Side-chain swaps in a minibinder against a Shewanella DUF2059 protein

A tyrosine stands out from a helix of the target, a DUF2059 domain-containing protein from Shewanella, at a site that also holds small nonpolar residues and several arginines and lysines. The binder is a helical protein of 79 residues.

Target: MKILAPIALLLVFSSPSHADQDSHRAAAQAVLDATLAQDVIPQAMYQLKASYAHLVKDLPLKREHREIETQYREQAFELANKRLNWERIQPEFITLYTSTYKEQELKDIAAFYRTETGKKYLKNMPGTLRQSSQLVQAQMRDIRGEFKQNITQLELATGIEKSHIPSQSTSGHQH

Starting binder: MLEEVIEKLEDLSPKEKRKVFKELLKIFKKEYKKAKKSGDKKSEPDFDFYFDFLFDLAIFIGPDALKDLYEFFQEIAKL

All structures and binding changes here are computed, and none has been checked by experiment. Each mutant is made from and compared with the reference, the best design up to that point. Swaps are always in the binder.

1. F51A, F73A and I76M replace residues that pack on target Y46, with F73 also reaching target K49 and A50. Modeling suggests that the binder loses much of its affinity. No reliable complex emerges. Removing both rings probably strips the nonpolar surface around Y46, though the swaps cannot be judged separately.

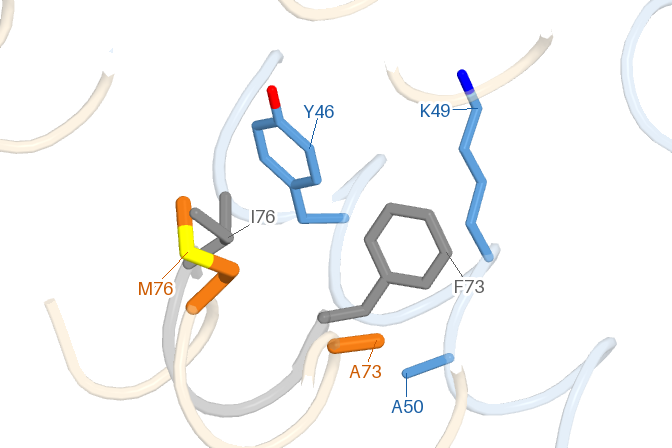
F73A and I76M near target Y46, K49 and A50, with old side chains gray, new ones orange and target residues blue. These views use one predicted model apiece and draw its polar contacts as dashes; the text goes by what most predictions agree on, which may be fewer bonds.

2. F55H changes a helix 3 ring lying against target K49, Y52, A53, R73 and F77, while Q74E changes a residue grazing target A50. So edited, the binder is expected to bind far less strongly. H55 hydrogen-bonds to target E69 but loses K49 and F77, and E74 still grazes A50. A smaller, polar ring likely suits this largely nonpolar pocket poorly.

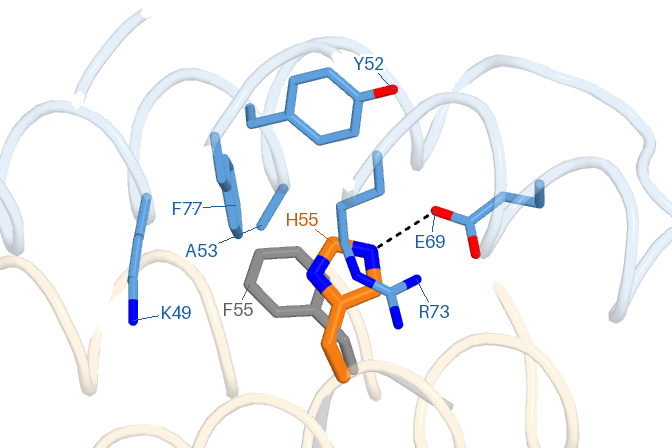
F55H among target K49, Y52, A53, E69, R73 and F77.

3. I6V and F47Y alter residues that only brush target R63 and Y46, respectively, and D48N alters one salt-bridged to target K49. Predicted affinity after these swaps is essentially unchanged. V6 still brushes R63, Y47 makes no lasting contact, and N48 only skims K49. That salt bridge appears dispensable.

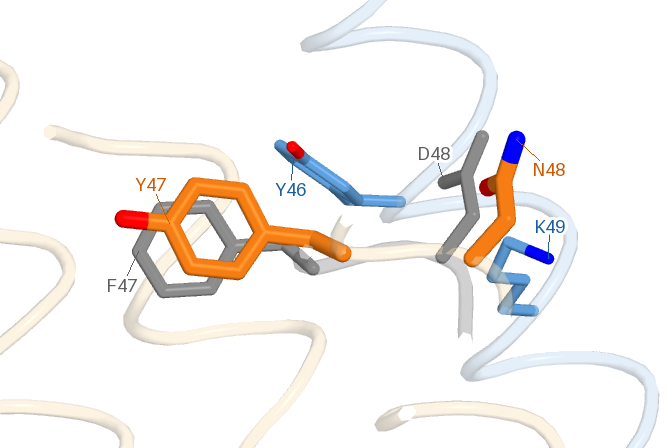
D48N and F47Y near target Y46 and K49.

4. E10Y replaces a salt-bridge partner of target R63, and A77M enlarges a helix 4 residue resting on target Y46. The modeled association deteriorates sharply. With no dependable pose to inspect, the lost charge pair and crowding near Y46 both remain possible causes.

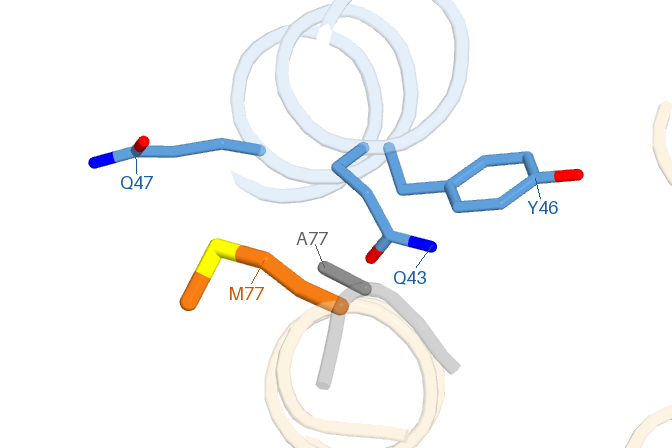
A77M near target Q43, Y46 and Q47.

5. D52E lengthens a residue at the fringe of target R73 and F77, and I59D replaces one packed on target L61 and E69. For predicted binding, the pair is very harmful. The complex cannot be modeled with confidence. D59 would put a negative charge beside a leucine and a glutamate, a plausible cause, although D52E may contribute.

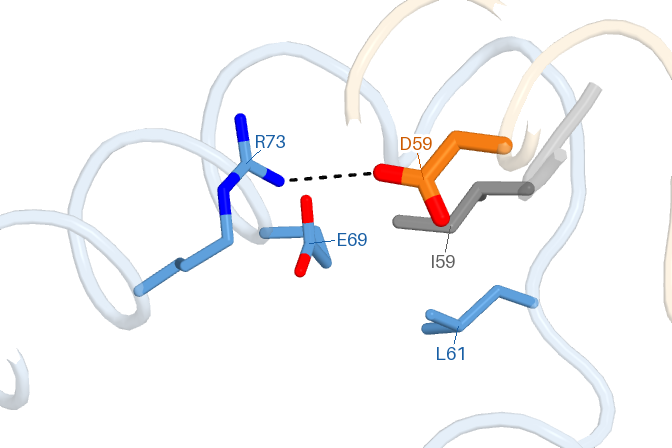
I59D near target L61, E69 and R73.

6. P63S and K67D lie in helix 4, where P63 grazes target K57 and K67 has no stable partner. When they enter the reference, computed binding improves. D67 packs against K57 and forms a salt bridge with it, while S63 still only grazes it. Binder L66 and Q74 also settle onto target A53 and A50, respectively. Reversing the charge near a lysine is the likely benefit. This mutant becomes the reference.

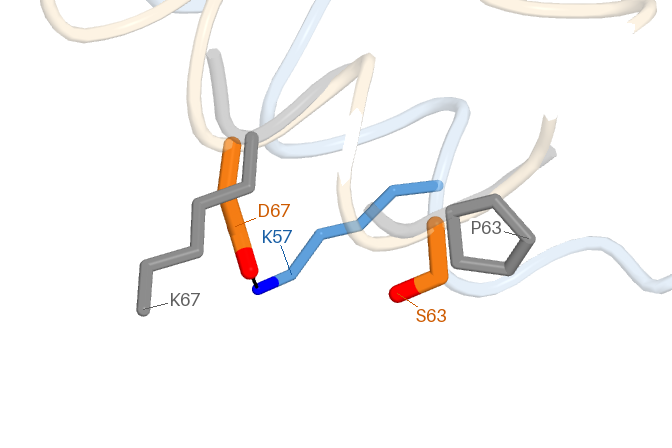
K67D and P63S beside target K57.

7. L2E replaces a helix 1 residue packed on target R66, and K36E reverses a helix 2 charge paired with target D39. Modeling suggests that the binder retains its affinity. Neither glutamate finds a steady partner, while binder D67 gains a hydrogen bond to target H54. The lost contacts seem to matter little, and the reference stands.

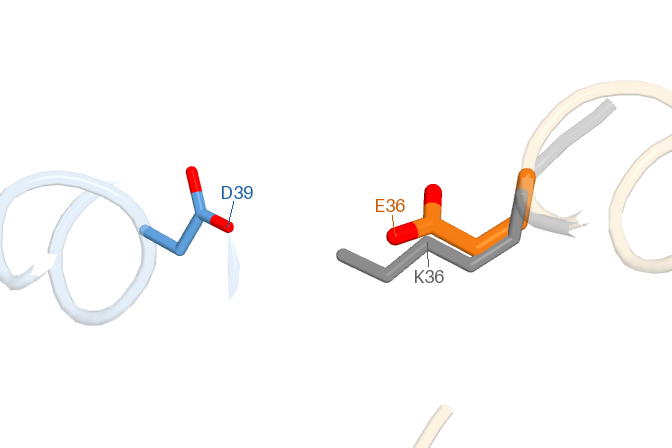
K36E near target D39.

8. Y32I, F51M and A77V all change residues packed on target Y46, with A77 also touching target Q47. The edited binder is expected to bind less strongly. I32 leaves the target, M51 merely brushes target K49, and V77 keeps the alanine's partners. Withdrawing both aromatic rings from Y46 probably explains the loss.

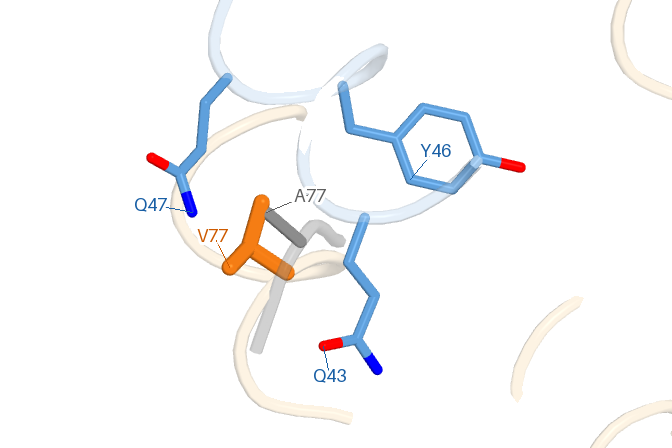
A77V near target Q43, Y46 and Q47.

9. L2V and I76L alter residues packed on target R66 and Y46, respectively, and E7D shortens a helix 1 residue with no steady contact. Predicted affinity after these swaps is improved. V2 and L76 keep their partners, and D7 forms a salt bridge with target R63. Binder E3 and I6 now pack on target R66 and R63, and binder Y32 hydrogen-bonds to Y46. A closer fit of helix 1 to the arginines may be responsible, but no swap is isolated. All three pass into the new reference.

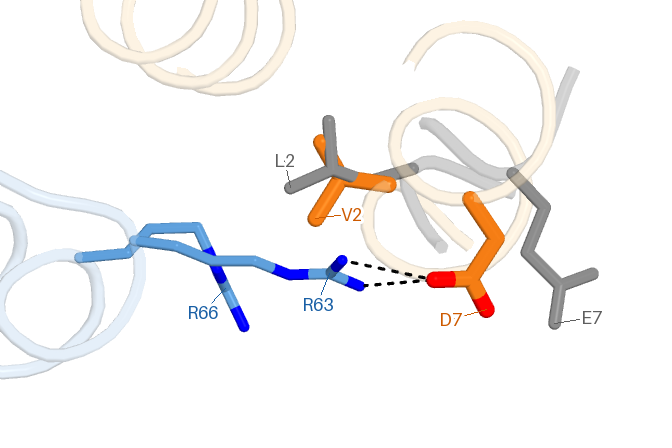
L2V and E7D near target R63 and R66.

10. Y32H replaces a ring that packs on and hydrogen-bonds to target Y46, and I59N replaces a side chain against target V56, L61 and E69. The modeled association seems to hold. H32 preserves both interactions, and N59 trades its packing for a hydrogen bond to E69. Tolerance of this neutral amide suggests that charge, more than polarity, was the difficulty with I59D. The reference stays.

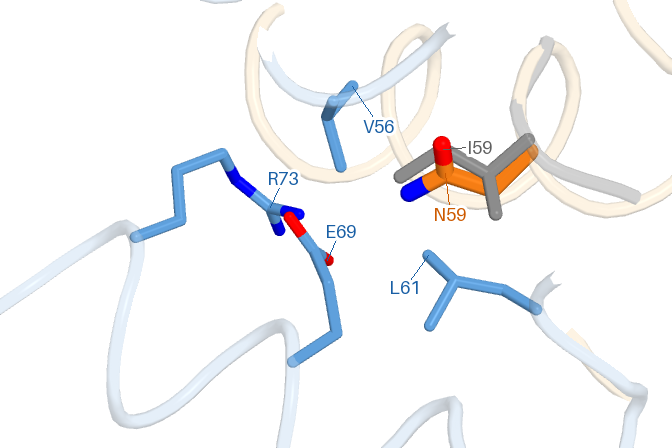
I59N near target V56, L61, E69 and R73.

11. I6L changes a residue packed on target R63, and Y70S removes a helix 4 ring lying on target A50 and H54. For predicted binding, the pair is inconsequential. L6 keeps R63, which binder F60 now also touches. S70 stays against A50 and hydrogen-bonds to its backbone, perhaps offsetting the lost H54 contact. Neither swap is kept.

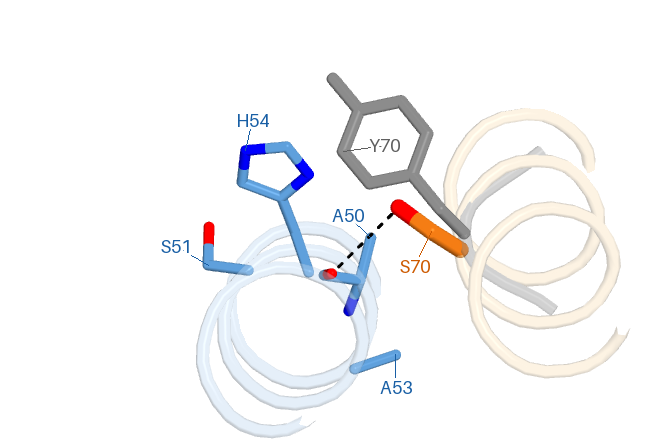
Y70S near target A50, S51, A53 and H54.

12. Y32F removes the hydroxyl from a partner of target Y46, and A77R enlarges a residue now against target Q43. D56Y replaces an acid that pairs with target R66 and R73 and hydrogen-bonds to target T70. When these enter the reference, computed binding declines. F32 packs without its hydrogen bond, R77 touches target Q43 and Q47, and Y56 retains only packing on R66. Losing the aspartate's polar network is a likely cause, though not a proven one.

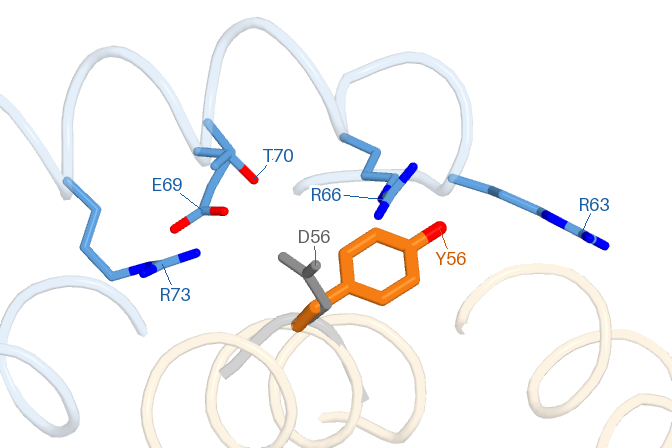
D56Y among target R63, R66, E69, T70 and R73.

13. Y32R and L76F change neighbors of target Y46, and F55L changes the ring in the pocket by target Y52 and F77. Modeling suggests a large loss of affinity. F76 stays on Y46, but R32 and binder F51 both lose it. L55, like H55 earlier, no longer reaches target K49 or F77, suggesting that this pocket needs a large ring as well as nonpolar character. The thinner packing on Y46 may add to the loss.

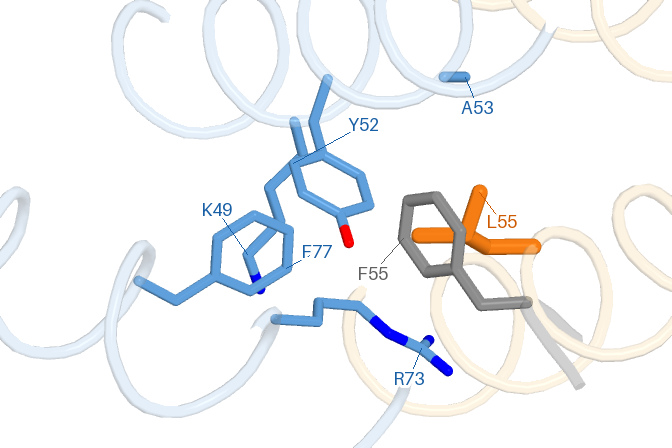
F55L among target K49, Y52, A53, R73 and F77.

14. L66F enlarges a residue on target A53, V56 and K57, and D67P removes the acid bonded to target H54 and K57. F73V shrinks a ring on target Y46, K49 and A50. This binder is expected to bind far less strongly. F66 keeps its partners, but P67 loses contact, V73 loses K49, and binder Y32 leaves Y46. The missing salt bridge and looser packing probably both contribute, and proline may also distort helix 4.

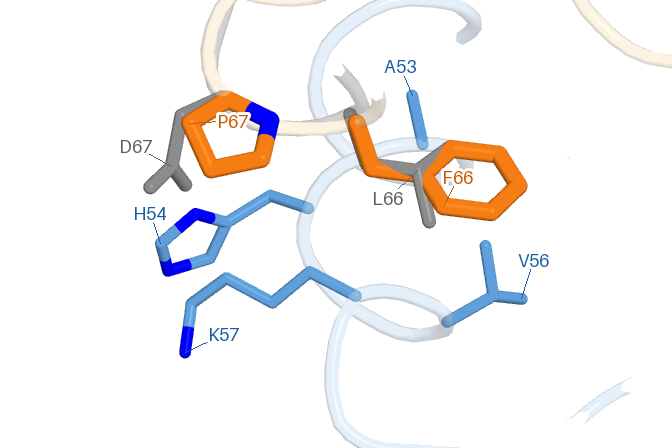
L66F and D67P near target A53, H54, V56 and K57.

15. I6L revisits the residue on target R63, and S63P restores the original proline at a position now packed on target K57. Predicted affinity after these swaps is about the same. Both positions keep their partners, and binder F60 gains R63. Since the proline returns at no evident cost, K67D probably supplied the gain in mutant 6. The reference stays.

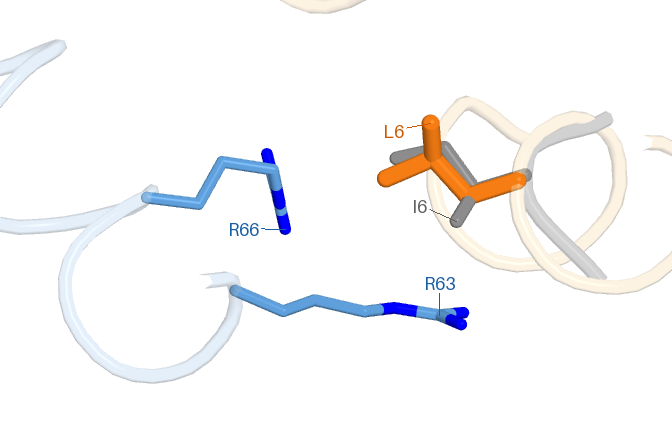
I6L near target R63 and R66.

The best design is mutant 9, which carries L2V, E7D, P63S, K67D and I76L and is predicted to bind far better than the start.

Final binder: MVEEVIDKLEDLSPKEKRKVFKELLKIFKKEYKKAKKSGDKKSEPDFDFYFDFLFDLAIFIGSDALDDLYEFFQELAKL

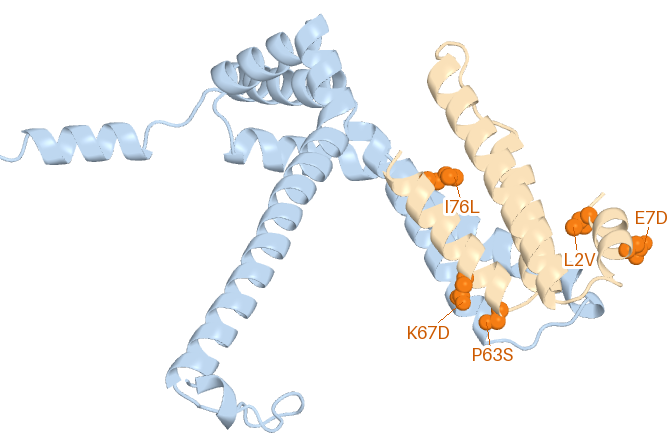
The final complex, with the target pale blue, the binder pale orange and side chains that differ from the start as orange spheres.

The predictions favor a nonpolar center bordered by acidic side chains, although every inference rests on combined swaps. Target Y46 is best surrounded by binder F51, F73, an aliphatic residue such as L76, and a hydrogen-bonding ring at position 32, either tyrosine or histidine. The pocket by target Y52 and F77 favors phenylalanine at binder position 55. Around these, binder D67 pairs with target K57, binder D56 with target R66 and R73, and binder E3, D7 and E10 with target R63.

Binder positions 2, 6, 36, 47, 48, 63 and 70 tolerate the changes tried, and position 59 accepts isoleucine or asparagine. The predictions argue against shrinking the central phenylalanines, removing the acids at binder positions 56 and 67, or placing an acid at position 59 beside target E69. Alanine is the safer choice at binder position 77, since every mutant with a larger residue there fares worse in the models.